Substitutions in a minibinder against an HTH iclR-type domain-containing protein

Target, an HTH iclR-type domain-containing protein from Nitrososphaerota (possibly one domain of it): MQFQGMREIQKQAFLLFTELGEKSRTEKVLSIVKKEENSITIRINDAELTNKIIDAYLDKDNRIILYNLRTPMTVTEIVKRSKLPQSSVYRKVDALVEQGLILFSGFDRDVKNGKGNHKGAMYEKTIHSISFNLKSDTHTTEITIEKRALQKCKPLYLLVSNTC

Starting binder: DIYLDALDELEKKFEDLMKKSGGKISPRSIKFFRSFSRFARSQIESGESSDEFKMEALDFLAELLEAMEEEIKEN

Predicted complex (target, then binder):
């Protein structure tokens, strides 16, 4: 049997990056800005996807969650550090995972207290750094992703590996 | 095309699974499979993807189906 975290990765929707792949079939909406030893920077030239990413960042609670994810951590740790209500954090982390902005990062070493036998699922940011360029007729996004995280976001990994 | 045939087979398995699921597969998992299946089809049809890419994409779709089967057992 797979661990719950493994199933969560397999159920995790990479909707933003899958949509990028679909759009890239008919337009040049993705370019590789640079490749470094441990990271890659891509540019998304698509206003609709850029606006969806902006919308996620406009949510105050999402920003608090993402800011606190300096290292991989469990939802319980996020709740403690953010001081947001637990139910809100679970819901927003779930939505951020569905979008692909947060990834499952593995299990915490020991979470037996209050969580049964499972090691607590840990999460990390997909995006190391992000910038938006907003013009009247275009909106673009540049993101830097650590290669470690890229391998956990399968649609984006496959799209980047298929892009010159 | 052997890769498009494999994709058609996986999509057929997905539809069969949907009929058997009794509503036990989350809408999120359904959206994810359909979105990635479209992505895989577009990349295979482009003619510019490598055989290795095509195999990896199809393997991932198969993994998604396995995860959906486990989702049904858990619900």
């Amino acid at each position: 049997m797979q661990f719950q975290g493994m199933r969560e990765i397999q159920k995790q929707a990479f909707l933003l990056f899958t949509e990028l792949g679909e759009k890239s079939r008919t337009e040049k909406v993705l370019s590789i800005v640079k490749k470094e030893e441990n990271s890659i920077t891509i540019r998304i030239n698509d206003a609709e996807l850029t606006n969806k990413i902006i919308d996620a960042y406009l949510d105050k609670d999402n920003r608090i969650i993402l800011y606190n994810l300096r290292t991989p951590m469990t939802v319980t740790e996020i709740v403690k550090r953010s001081k947001l209500p637990q139910s809100s954090v679970y819901r927003k982390v779930d939505a951020l995972v569905e979008q692909g902005l947060i990834l499952f990062s593995g299990f915490d070493r020991d979470v037996k207290n209050g969580k049964g036998n499972h090691k607590g699922a840990m999460y990390e940011k997909t995006i190391h750094s992000i910038s938006f360029n907003l013009k009247s007729d275009t909106h673009t996004t540049e993101i830097t992703i650590e290669k470690r995280a890229l391998q956990k976001c399968k649609p984006l990994y496959l799209l980047v590996s298929n892009t010159c | 095309d052997i890769y498009l045939d494999a994709l058609d087979e996986l999509e057929k398995k997905f539809e069969d699974l949907m009929k058997k699921s009794g509503g036990k597969i989350s809408p999120r998992s359904i959206k994810f499979f359909r979105s990635f299946s479209r992505f895989a089809r577009s990349q295979i049809e482009s003619g510019e993807s490598s055989d290795e890419f095509k195999m990896e994409a199809l393997d991932f779709l198969a993994e998604l189906l396995e995860a959906m089967e486990e989702e049904i057992k858990e619900n």

All structures and binding effects described here are predicted by computation, not measured.

1. What is the binding outcome of changing the starting binder's Phe39 to Tyr and Phe60 to Tyr? Prediction: An improvement. Tyr39 keeps the packing against target Gly21 and Leu159, trades Leu158 for Arg25, and adds a hydrogen bond to Asn162. Tyr60 extends its contact from target Lys154 to Pro155 and Leu158. Tyrosine's ring and hydroxyl may suit this partly polar surface, though neither substitution is tested alone. This design becomes the incumbent, the best so far, which serves as the base and comparison for new designs.

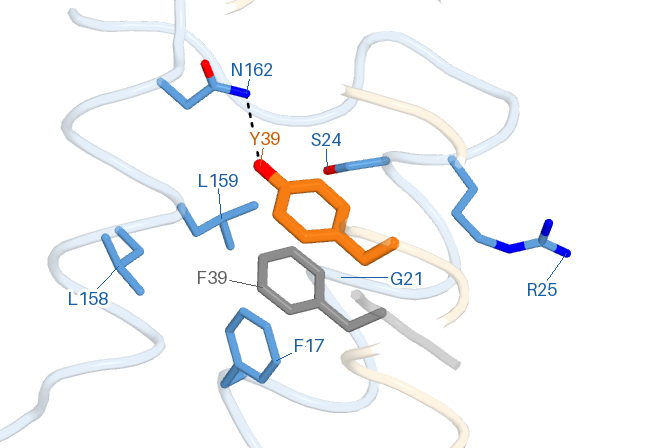
Phe39 to Tyr, with the old side chain gray, the new one orange, and target residues, including Gly21, Arg25, Leu159 and Asn162, blue. These views use one predicted model apiece and draw its polar contacts as dashes; a bond that most other predictions lack is treated as absent in the text.

2. What do Ala6 to Arg and Arg28 to Lys do to the binder's affinity? Prediction: They raise it. Binder position 6 has no lasting contact with the target before or after. Lys28 preserves the positive charge and the salt bridge to target Glu98, while giving up arginine's contact with Phe14. These contacts do not explain the gain. Both substitutions are carried forward.

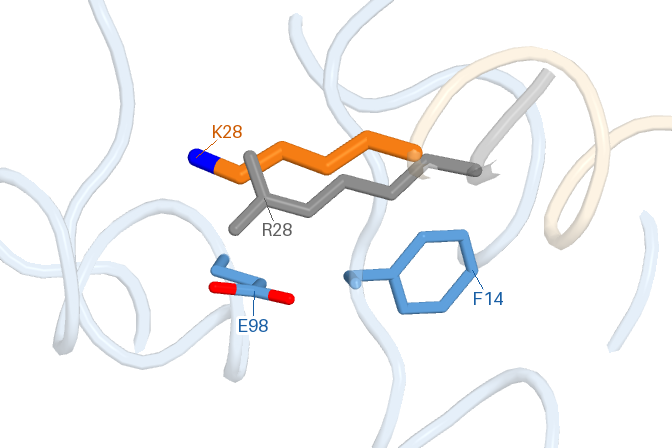
Arg28 to Lys beside target Phe14 and Glu98.

3. Does the Phe53 to His design lose affinity for the target? Prediction: Yes, a great deal. Phe53 rests against target Leu158 and Asn162, whereas with histidine the binder cannot be placed reliably. The smaller, more polar ring is probably a poor partner for the hydrophobic leucine. The incumbent stays.

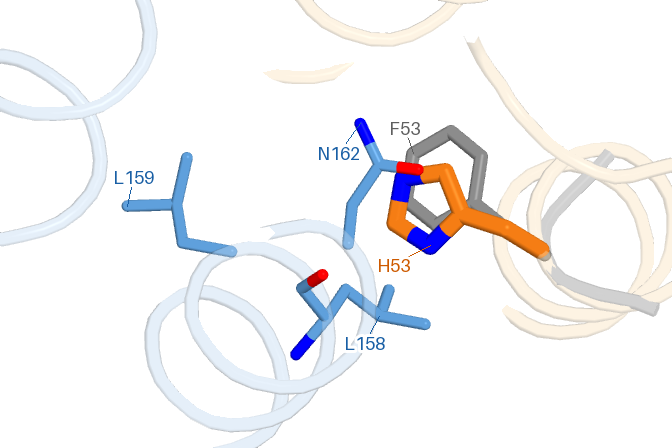
Phe53 to His near target Leu158, Leu159 and Asn162.

4. With Tyr60 to Leu and Glu70 to Ala, is binding stronger or weaker? Prediction: Weaker. Leu60 still meets target Lys154 and Pro155, but loses tyrosine's packing on Gln10 and Leu158 and its hydrogen bond to the Gln10 backbone. Binder position 70 moves from target Arg7 to Phe3, and the pose shifts. Leucine's shorter reach and lack of a hydroxyl may matter, but either substitution could be responsible. Neither is kept.

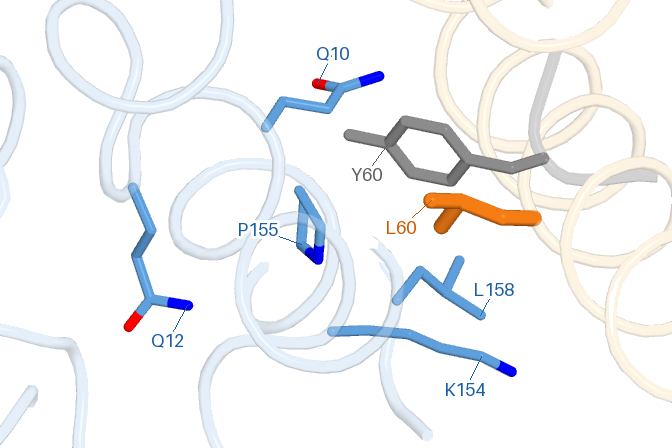
Tyr60 to Leu among target Gln10, Lys154, Pro155 and Leu158.

5. Verdict on Phe32 to Met? Prediction: Beneficial. Met32 retains contact with target Phe14 and Pro155 and reaches Lys11 in place of Ala13. A flexible hydrophobic chain may fit this patch more easily than a bulky ring. The gain comes even though binder Lys28 loses its salt bridge to target Glu98. This design is the new incumbent.

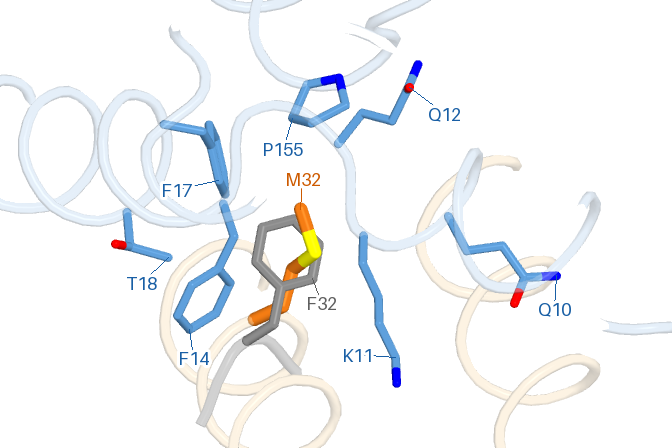
Phe32 to Met near target Lys11, Phe14 and Pro155.

6. What is the binding outcome of Tyr39 to Asn with Ala67 to His? Prediction: A large reduction. In the incumbent, Tyr39 lies against target Gly21, Ser24, Arg25 and Leu159 and hydrogen-bonds to Asn162, while binder Ala67 only grazes target Gln10. The new design yields no dependable pose. Losing the well-packed ring is a plausible cause, although histidine may contribute. Both substitutions are dropped.

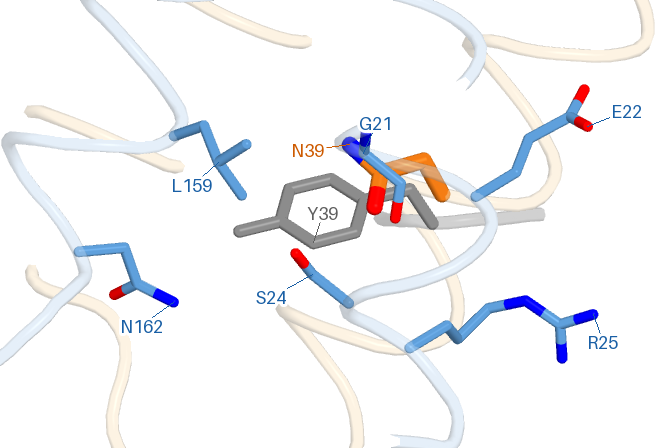
Tyr39 to Asn with target Gly21, Ser24, Arg25, Leu159 and Asn162.

7. What do Leu64 to Met and Ala67 to Val do to affinity? Prediction: They lower it. Met64 brushes target Gln10 just as leucine does, and the bulkier Val67 now packs against target Met6 and Gln10. Elsewhere, binder Tyr60 loses its hydrogen bond to the Gln10 backbone, while binder Lys28 regains its salt bridge. Extra bulk here may disturb neighboring contacts. The incumbent is unchanged.

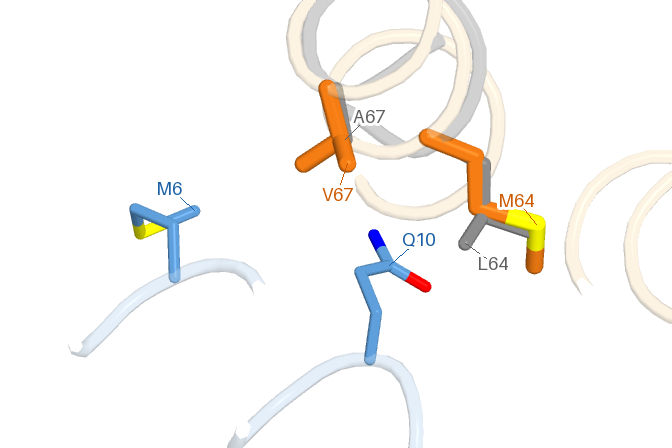
Ala67 to Val and Leu64 to Met beside target Met6 and Gln10.

8. Does Ser49 to Leu cost the binder affinity? Prediction: Yes, heavily. Ser49 sits in a binder loop and hydrogen-bonds to target Asn162. With leucine there, the arrangement of the complex becomes uncertain. A leucine side chain offers no hydrogen bond and needs more room, suggesting that this spot suits a small polar residue. Ser49 stays.

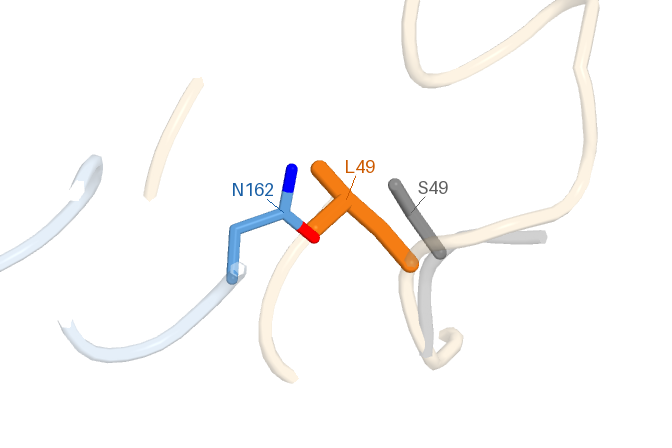
Ser49 to Leu near target Asn162, with the variant laid onto the earlier design's pose.

9. Pick the word for binding after Arg38 to Asn and Glu71 to Asp: stronger or weaker? Prediction: Weaker. Arg38 forms a salt bridge with target Glu22, despite lying near the target's positive Arg25. Neutral Asn38 merely rests against Arg25. Asp71 swaps a faint contact with target Lys11 for a salt bridge to Arg7, and binder Lys28 again pairs with target Glu98. The lost Glu22 bridge may outweigh these additions, though its effect is not isolated. The incumbent holds.

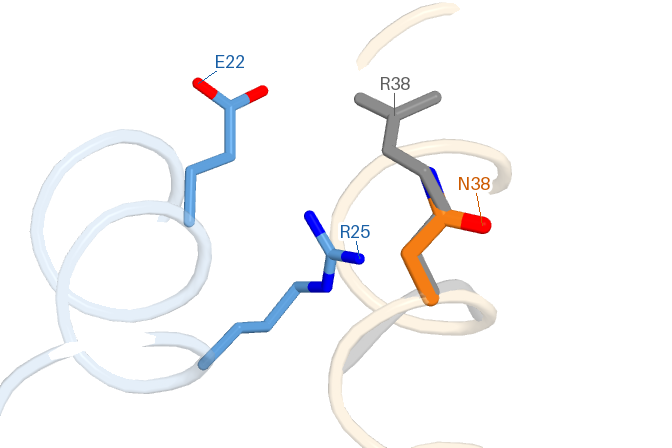
Arg38 to Asn beside target Glu22 and Arg25.

10. Verdict on Lys28 to Arg with Tyr39 to Phe? Prediction: Strongly detrimental. Both restore starting residues, and the binder shifts. Arg28 leaves target Phe14 for Lys11 and a salt bridge with Asp94. Phe39 touches only target Thr18 and Gly21, without the Asn162 hydrogen bond, and binder Ser35 loses its bond to target Glu22. The tyrosine hydroxyl may help hold the pose, but position 28 could share the blame. Neither substitution is kept.

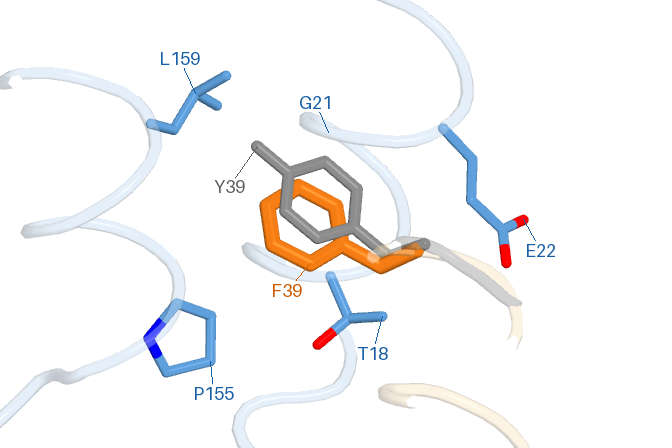
Tyr39 to Phe near target Thr18, Gly21 and Leu159, with the old binder laid onto the new pose.

11. What is the binding outcome of Arg38 to Tyr with Phe53 to Ser? Prediction: A large reduction. The pair removes both the charge that engages target Glu22 and the ring that covers target Leu158 and Asn162. Either loss could be damaging, and no trustworthy pose emerges to show new contacts. The incumbent remains.

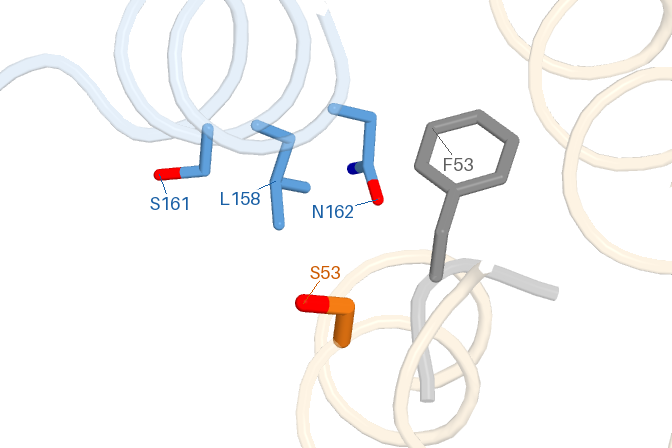
Phe53 to Ser with target Leu158, Ser161 and Asn162.

12. What do Met18 to Val and Glu74 to Ala do to affinity? Prediction: Nothing meaningful; it holds steady. Position 18, in the binder's first helix, makes no persistent target contact either way. Ala74 gives up glutamate's packing on target Phe3 and its salt bridge to Arg7. That bridge may be dispensable, or offset by binder Lys28 pairing again with target Glu98. The incumbent is retained.

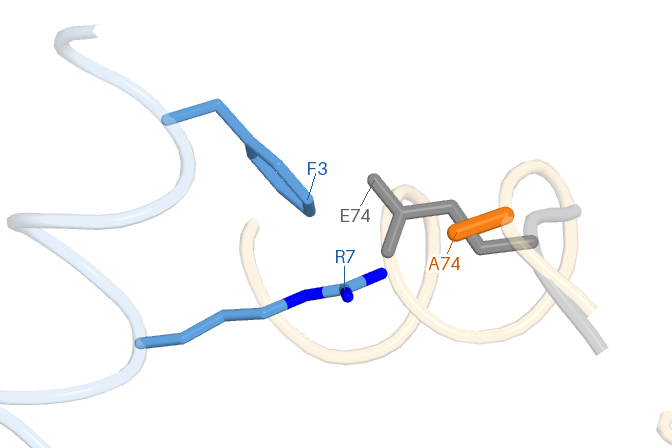
Glu74 to Ala beside target Phe3 and Arg7.

13. Does the design with Arg38 to Phe and Leu64 to Phe lose affinity? Prediction: Yes, by a wide margin. Phe38 lies against target Arg25 but cannot form the Glu22 salt bridge, while Phe64 makes fuller contact with target Gln10. The pose changes, and binder Lys28 and Lys31 both leave target Phe14. Lost charge, added bulk or both may be responsible. This design is set aside.

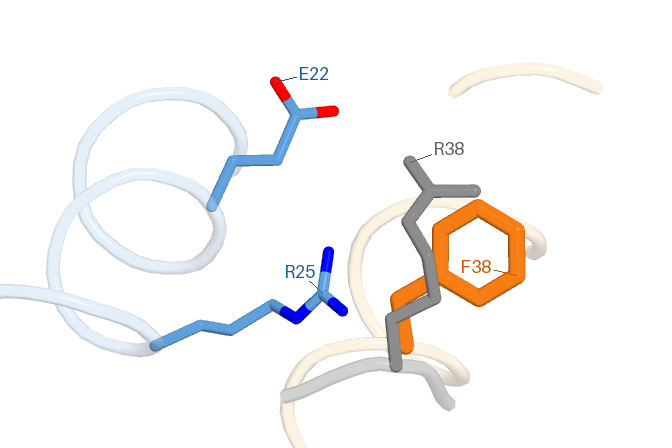
Arg38 to Phe near target Glu22 and Arg25.

14. With Met32 to Val and Glu52 to Lys, is binding stronger or weaker? Prediction: Stronger. The binder repositions, and Val32 settles against target Ala13 and Thr18 instead of Lys11, Phe14 and Pro155. Position 52, previously without a steady contact, now skims target Tyr157. Binder Glu56 gains a hydrogen bond to that tyrosine, and binder Lys28 recovers its bridge to target Glu98. Compact valine may allow better seating, but the credit cannot be divided. Both substitutions enter the incumbent.

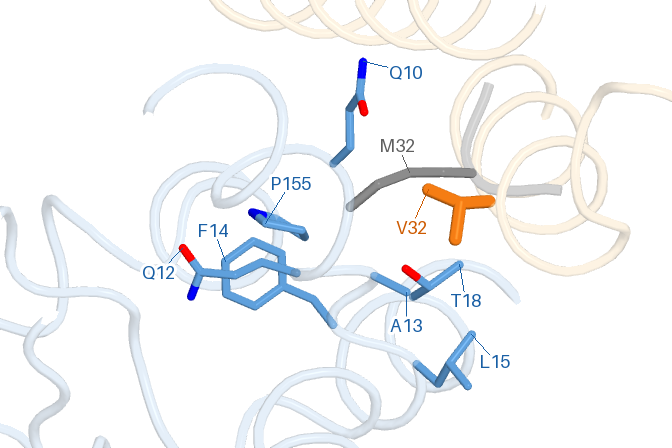
Met32 to Val among target Ala13, Phe14, Thr18 and Pro155.

15. Verdict on Tyr39 to Leu with Glu66 to Ile? Prediction: Strongly detrimental. Of tyrosine's target partners, Leu39 keeps only Leu159, and the Asn162 hydrogen bond disappears. Ile66 finds new packing against target Phe3 and Met6, without rescuing the design. Hydrophobicity alone seems insufficient at position 39, although Ile66 could also play a part. Neither is carried forward.

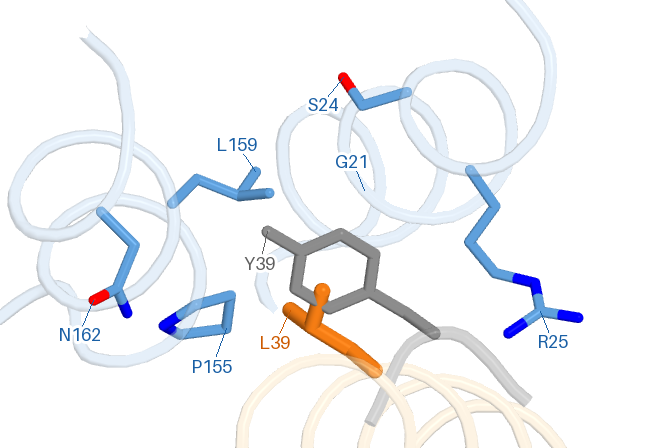
Tyr39 to Leu with target Gly21, Ser24, Arg25, Leu159 and Asn162.

16. What is the binding outcome of Tyr39 to Glu? Prediction: A large reduction. No convincing bound arrangement is found, even though target Arg25 might seem a natural partner for glutamate. This lone substitution probably fails because it removes the ring spanning target Gly21, Ser24, Arg25 and Leu159 and puts a charge beside the leucine. Tyr39 stays.

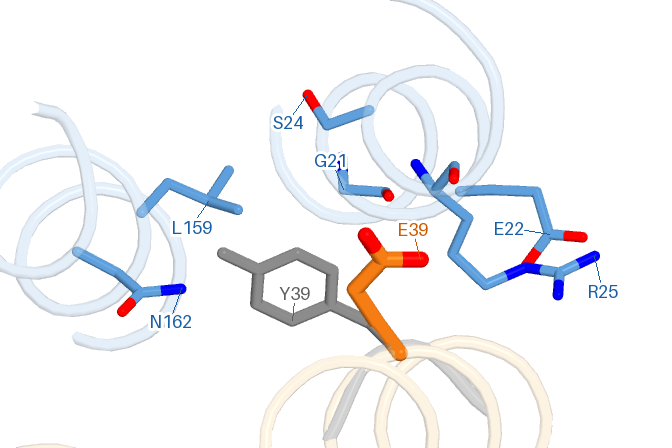
Tyr39 to Glu near target Gly21, Arg25, Leu159 and Asn162, with the variant laid onto the earlier design's pose.

17. What does Phe53 to Asn do to affinity? Prediction: Lowers it sharply. Asn53 hydrogen-bonds to target Asn162 and the Ser161 backbone but no longer covers Leu158, and binder Gln43 loses its own bond to Asn162. The new polar contacts apparently cannot replace the ring's hydrophobic packing. The incumbent stands.

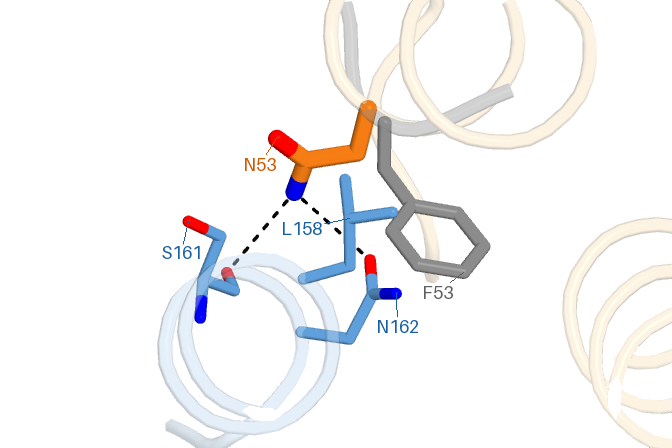
Phe53 to Asn beside target Leu158, Ser161 and Asn162.

18. Does the design with Ser42 to Gln and Phe53 to Val lose affinity? Prediction: Yes, severely. In the incumbent, Ser42 lightly touches target Arg25, and binder Phe53 covers target Leu158 and Asn162. The new design's placement is too uncertain to assign contacts. Valine may be too short to stand in for the ring, though the larger Gln42 could also interfere. Both are dropped.

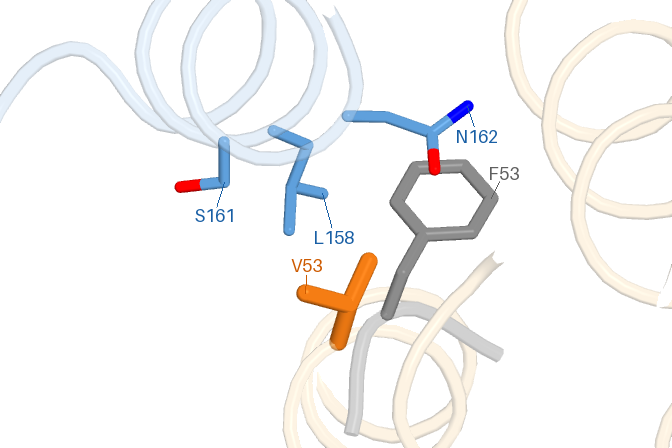
Phe53 to Val near target Leu158, Ser161 and Asn162.

The best overall is design 14, predicted to bind far better than the start. Its net substitutions are Ala6 to Arg, Arg28 to Lys, Phe32 to Val, Phe39 to Tyr, Glu52 to Lys and Phe60 to Tyr.

Final binder: DIYLDRLDELEKKFEDLMKKSGGKISPKSIKVFRSFSRYARSQIESGESSDKFKMEALDYLAELLEAMEEEIKEN

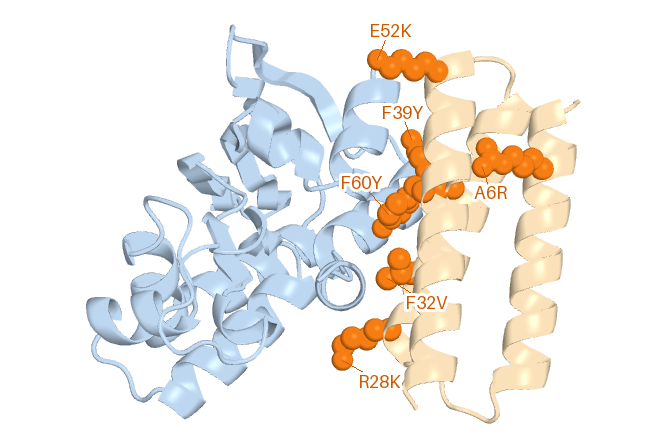
The final complex, with the target pale blue, the binder pale orange, and side chains that differ from the start as orange spheres.

Against this target, the predictions favor aromatic anchors on the binder's second and third helices. The clearest are Tyr39, which spans target Gly21, Ser24, Arg25 and Leu159 and hydrogen-bonds to Asn162, and Phe53, which covers target Leu158. Binder Tyr60, against target Lys154, Pro155 and Leu158, also appears useful, though it is only ever changed alongside another residue.

Around these anchors, the predictions favor a small polar Ser49 bonding to target Asn162 and a nonaromatic hydrophobic residue at binder position 32. Less directly, they support a positive Arg38 facing target Glu22. Binder Lys28 pairs with target Glu98 in the final model, but that bridge comes and goes without tracking the outcomes.

The predictions argue against smaller or charged replacements for Tyr39, smaller or more polar ones for Phe53, leucine at position 49 and, more tentatively, added bulk at binder positions 64 and 67. In these designs, new contacts never make up for the predicted cost of losing an aromatic anchor.